Mutating a minibinder against a bacterial HEPN domain-containing protein

The target was a HEPN domain-containing protein from bacteria.

Target sequence: MLRSGAGLPADTVCFHAQQCVEKYLKALLALRGIAFPKTHNLRALMGLVPRNDQPQFSEDEQDVLTDYATGARYPGWGDVPPREAREAVKLARRIRREIRRLFPKEALPRRKR

Starting binder sequence: SSLSPAERFEIVYKEFVEYVKNNAEPFLEALEKGEISGEEAVEEVAELIEEAREVFEALREELKEEQ

All structures and all changes in binding described here were computational predictions, and none was checked by experiment.

1. The first candidate, K14R, outperformed the starting design in silico and became the running best. The mutation exchanged one positive side chain for another in the binder's first helix. Neither lysine nor arginine kept a lasting contact with the target, so the contacts did not account for the gain.

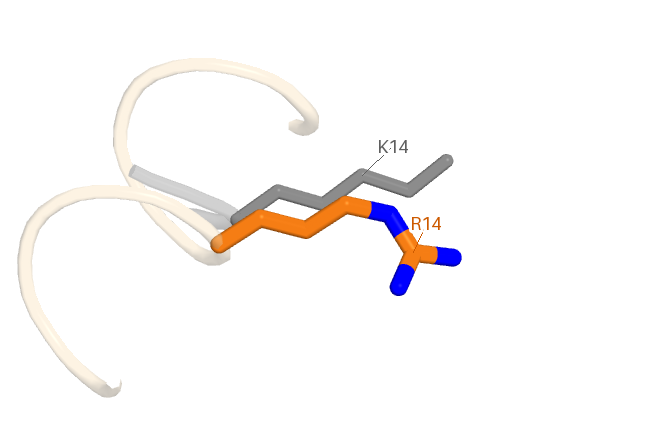
Close-up of K14R, with the old side chain in gray and the new one in orange; target residues, blue in these views, are too distant to appear here. Throughout, dashed lines are the polar contacts of just the one model drawn; the text counts only contacts that most of the models share.

2. A58M, in the binder's second helix, was predicted to destabilize the complex and was dropped. Methionine kept alanine's contacts with target Leu31 and Phe103 and also reached Ala107 and Leu108. However, binder Val55 lost touch with target Ala27 and Phe103, as did binder Glu57 with Ala107. The longer side chain may have crowded a spot where alanine let the helix lie close.

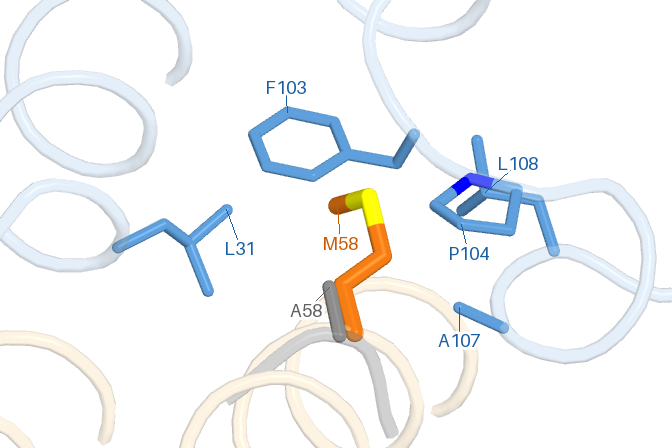
A58M with target Leu31, Phe103, Ala107 and Leu108.

3. E54R underperformed the running best by a wide margin in silico and was discarded. Binder Glu54, in the second helix, had formed a salt bridge with target Arg100. The new arginine lay against Arg100, Leu108 and Pro109, but it put a positive charge where a negative one had been, and binder Arg53 now sat near target Arg110 too. Trading attraction for repulsion probably outweighed the added packing.

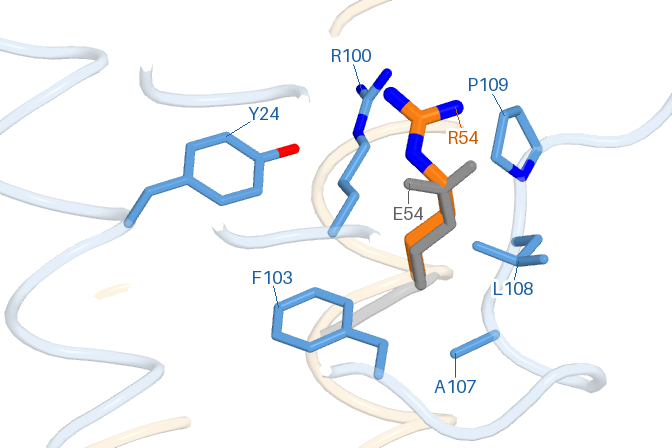
E54R with target Arg100, Leu108 and Pro109.

4. L3V was predicted to diminish binding, so leucine stayed. In the binder's N-terminal loop, Leu3 had made a backbone-to-backbone hydrogen bond with target Gly33 and rested against the loop formed by Gly33, Ile34 and Ala35. Valine preserved the hydrogen bond but no longer reached Ile34. That lost hydrophobic contact was a plausible cost, despite a new hydrogen bond from binder Glu44 to the backbone of target Ser4.

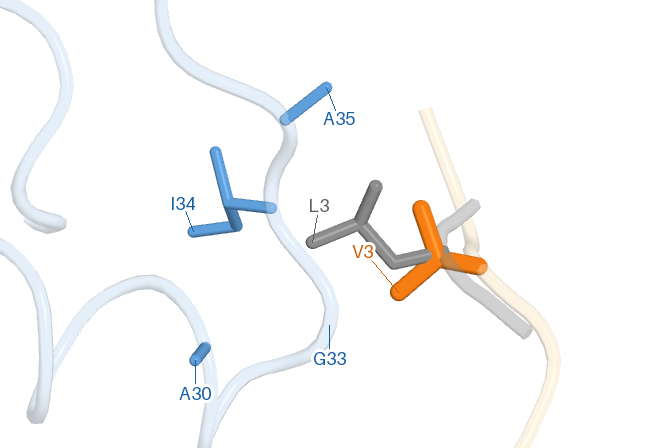
L3V with target Gly33, Ile34 and Ala35.

5. E43V left predicted binding essentially unchanged and was not adopted. In the running best, Glu43 of the binder's second helix only grazed target Arg3, and valine made no persistent contact. Binder Glu51 gained a hydrogen bond to target Tyr24, without evident benefit. The charge at position 43 appeared dispensable.

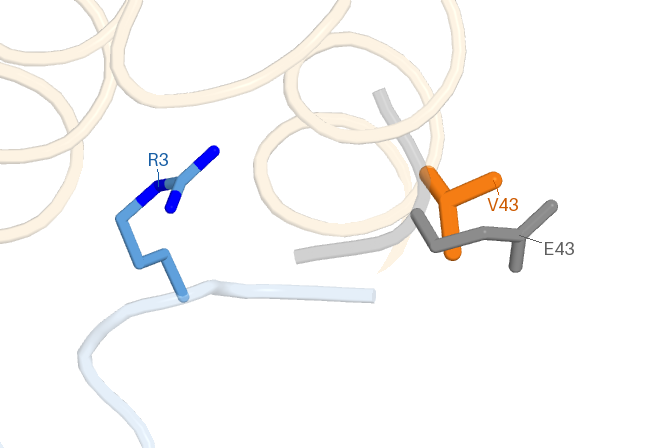
E43V with target Arg3.

6. V12I performed on a par with the running best in silico and was not carried forward. Binder Val12, in the first helix, had just brushed target Ala30. The slightly larger isoleucine settled against it, as did neighboring binder Ile11, and the Glu51 hydrogen bond to target Tyr24 appeared again. Extra packing on this small target side chain evidently added little.

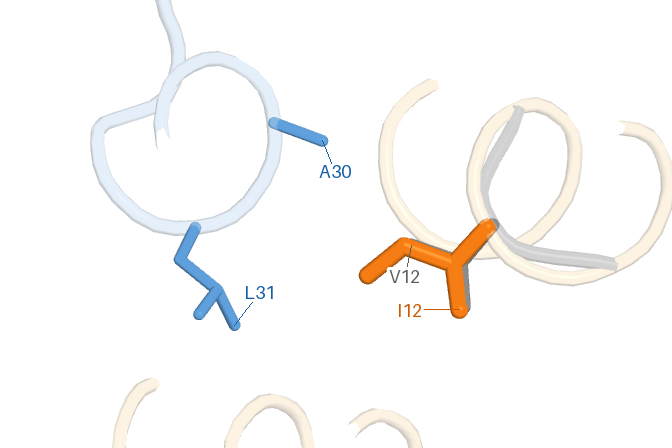
V12I with target Ala30 and Leu31.

7. With L59F, the binder was less likely to bind, by the model, and the mutation was set aside. Both side chains at this second-helix position lay against target Leu31. With phenylalanine, binder Glu54 and Val55 gained contacts with target Tyr24, while binder Glu62 lost its contacts with Arg32 and Pro104. The bulky ring may have shifted the helix into a less favorable fit.

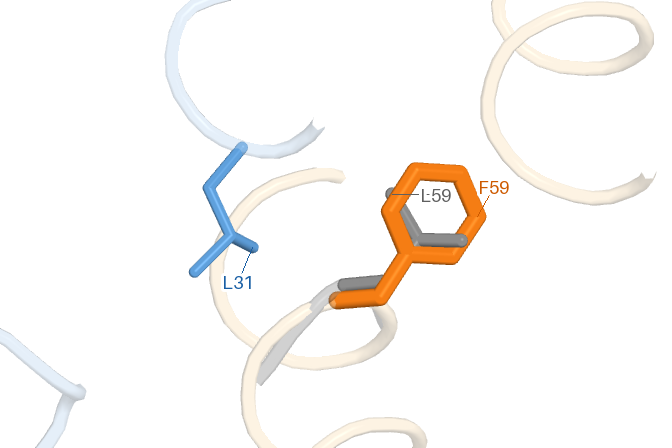
L59F with target Leu31.

8. R53M underperformed in silico, leaving the running best as it was. Arg53, in the binder's second helix, had donated a hydrogen bond to the backbone of target Ala107, whereas methionine found no stable partner. Next door, binder Glu54 gained a hydrogen bond to target Tyr24 and packing against Arg100. The missing Ala107 bond was the visible loss, but this candidate alone could not establish it as the cause.

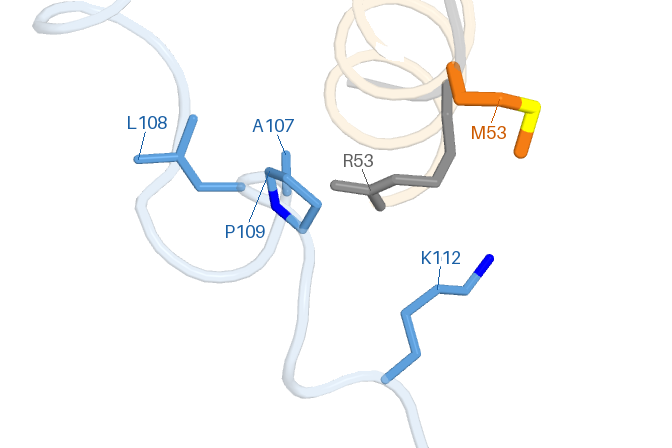
R53M with target Ala107, Leu108 and Pro109.

9. E51V was predicted to destabilize the complex severely and was rejected. Glu51, midway along the binder's second helix, had rested against target Tyr24 and formed a salt bridge with Arg96. Valine still touched the tyrosine but had no charge to offer the arginine. New hydrogen bonds elsewhere did not compensate, suggesting that this salt bridge was a major support of the interface.

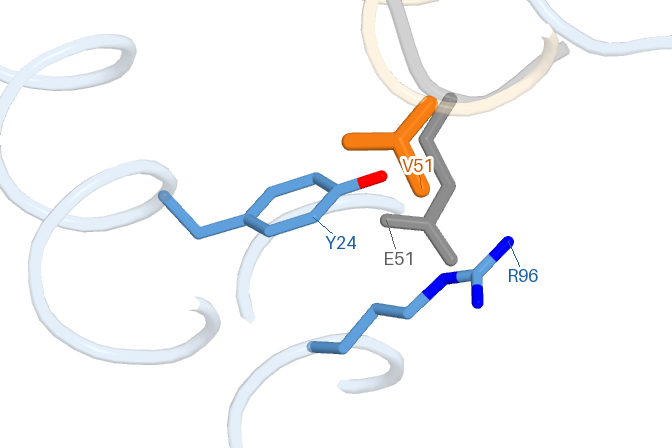
E51V with target Tyr24 and Arg96.

10. E65R was predicted to boost binding and joined K14R in the running best. Near the end of the binder's second helix, Glu65 had made no sustained contact. Arginine reached target Pro104, and binder Glu51 also formed its hydrogen bond to target Tyr24. The long side chain probably helped by extending the interface, and its positive charge may have suited a target loop carrying Glu106.

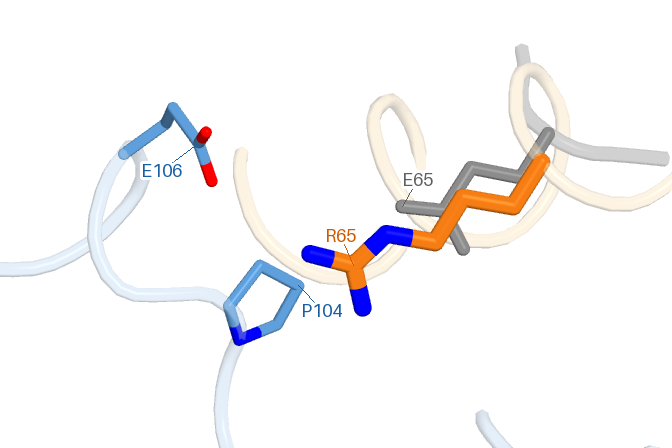
E65R with target Pro104 and Glu106.

11. R53N made no appreciable difference to predicted binding, and arginine was retained. Like methionine earlier, asparagine gave up the hydrogen bond to target Ala107 and made no lasting contact, while binder Glu54 again gained contacts with target Tyr24 and Arg100. The Ala107 bond therefore seemed dispensable. Methionine's penalty may instead have come from placing a hydrophobic group at an exposed site.

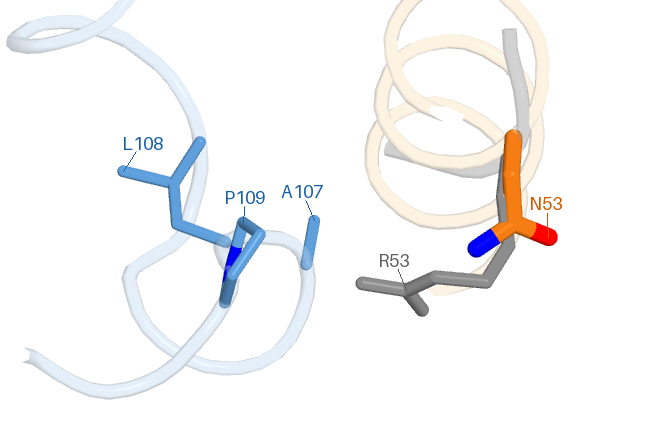
R53N with target Ala107, Leu108 and Pro109.

12. The L3Y candidate was less likely to bind, by the model, and went no further. Of leucine's contacts with the target loop, tyrosine kept only the one with Ala35, losing the backbone hydrogen bond to Gly33 and the packing on Gly33 and Ile34. Binder Glu51 also lost its bond to target Tyr24. The aromatic ring seemed too large to fit as leucine had.

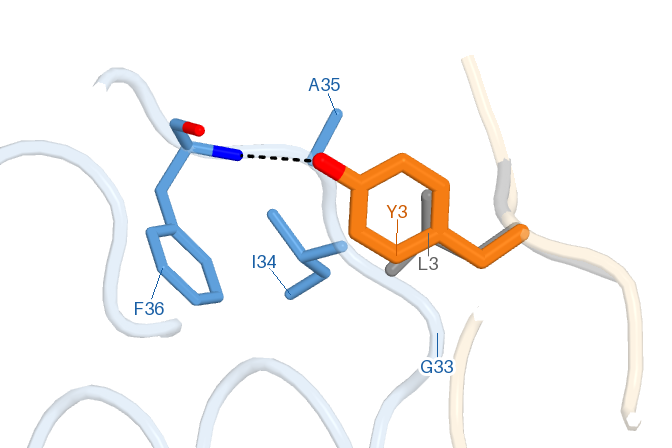
L3Y with target Gly33, Ile34 and Ala35.

13. S1M neither outperformed nor underperformed in silico, so serine remained. At the binder's N-terminus, either residue only skimmed target Gly33 and Ala35, offering little for a larger hydrophobic side chain to exploit. Binder Arg53 lost its hydrogen bond to target Ala107, again without apparent cost.

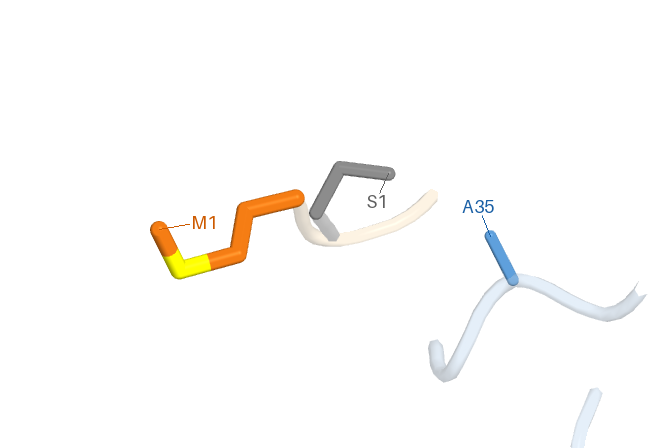
S1M with target Ala35.

14. E62Q was predicted to stabilize the complex and was added to the running best. Late in the binder's second helix, Glu62 had touched target Leu31 and formed a salt bridge with Arg32. Neutral glutamine kept only the Leu31 contact. Meanwhile, binder Glu61 met target Lys105 and binder Arg65 hydrogen-bonded to that lysine's backbone, although some contacts earlier in the helix lapsed. A better-seated helix end may have been worth more than the salt bridge.

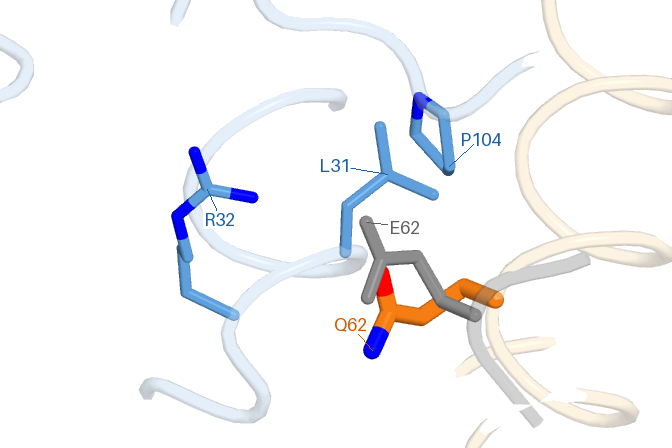
E62Q with target Leu31, Arg32 and Pro104.

15. L3K underperformed the running best in silico and was not kept. Lysine preserved the backbone hydrogen bond to target Gly33 and the contacts with Gly33 and Ala35, but missed Ile34. Elsewhere, binder Ile11 came away from target Ala30 and binder Glu51 lost its bond to Tyr24. Valine, tyrosine and lysine had all forfeited Ile34, which pointed to that hydrophobic contact as leucine's likely advantage.

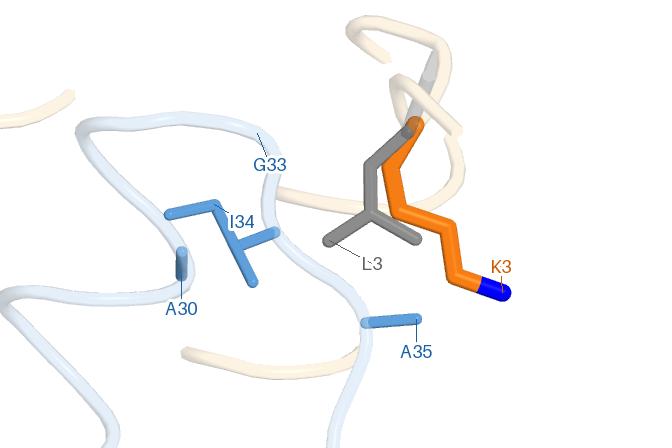
L3K with target Gly33, Ile34 and Ala35.

16. N23G raised the likelihood of binding, by the model, and entered the running best. Asn23, in the binder's first helix, had rested on target His16 and hydrogen-bonded to it, whereas glycine hardly touched His16 or Met1. Binder Tyr19 gained packing with target His16 and Tyr24, and binder Glu18 with Lys23, though binder Pro26 left His16 and binder Glu47 lost its salt bridge to target Arg3. Glycine usually weakens helices, but here removing the side chain may have let its neighbors fit more closely.

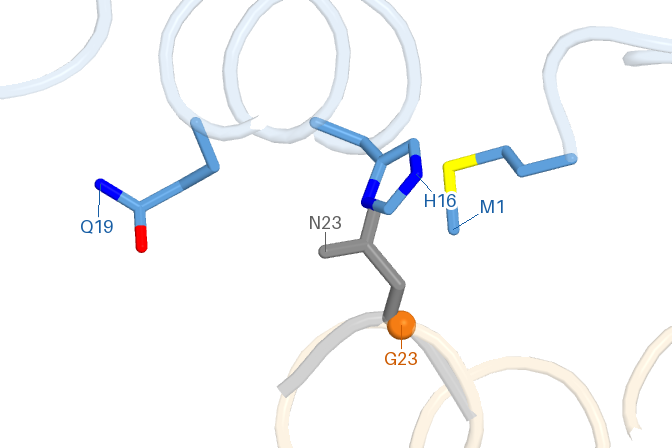
N23G with target Met1, His16 and Gln19.

17. E15W was predicted to diminish binding sharply and was discarded. Glu15, in the binder's first helix, had packed against target Lys23 and Lys26 and formed salt bridges with them, despite lying near the like-charged Glu22. Tryptophan touched only Lys23. Binder Glu18 also lost its packing on Lys23, and binder Tyr19 its contact with His16. Pairing with the lysines apparently mattered far more than relieving repulsion from Glu22.

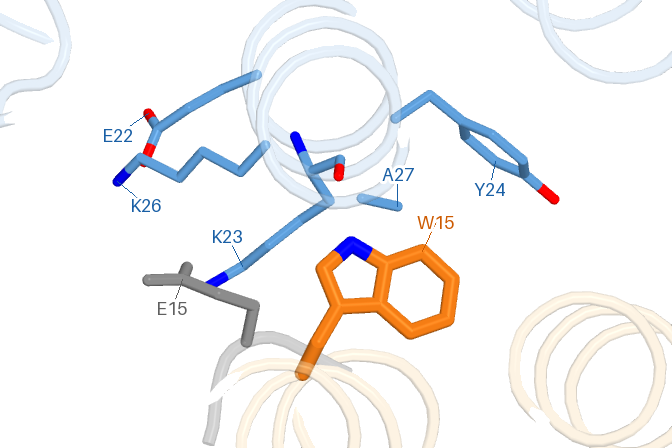
E15W with target Glu22, Lys23 and Lys26.

The best design overall was candidate 16, carrying K14R+N23G+E62Q+E65R. It far outperformed the starting design in silico, and its interface was predicted with confidence.

Final binder sequence: SSLSPAERFEIVYREFVEYVKNGAEPFLEALEKGEISGEEAVEEVAELIEEAREVFEALREQLKREQ

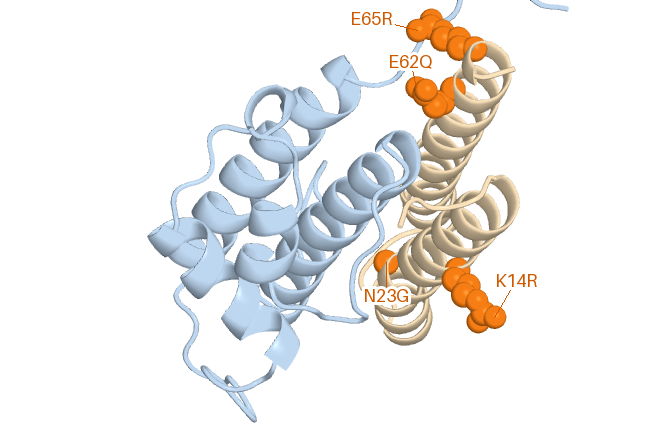
The whole final complex, with the target in pale blue, the binder in pale orange and the side chains that differ from the start as orange spheres.

For this target, the predictions favored acidic binder residues facing its basic helical surface: Glu15 against target Lys23 and Lys26, Glu51 against Arg96, and Glu54 against Arg100. Replacing these with a hydrophobic or positive residue caused the largest predicted losses.

The predictions also favored closely sized hydrophobic side chains: binder Leu3 on the target's Gly33 to Ala35 loop, Ala58 against Leu31 and Phe103, and Leu59 against Leu31. Binder Phe16, Tyr19 and Phe27 supplied further packing in the modelled complex, but were never varied. The model preferred glycine at binder position 23 near target His16, neutral glutamine at 62, arginine at 65 beside target Pro104 and Lys105, and, for no visible reason, arginine at 14. Binder positions 1, 12 and 43 tolerated the mutations tried, and 53 tolerated polar asparagine.

The changes to avoid, by these predictions, were removing the negative charge at binder positions 15, 51 or 54, adding bulk at 58 or 59, placing methionine at 53, and putting a residue at position 3 that gave up contact with target Ile34.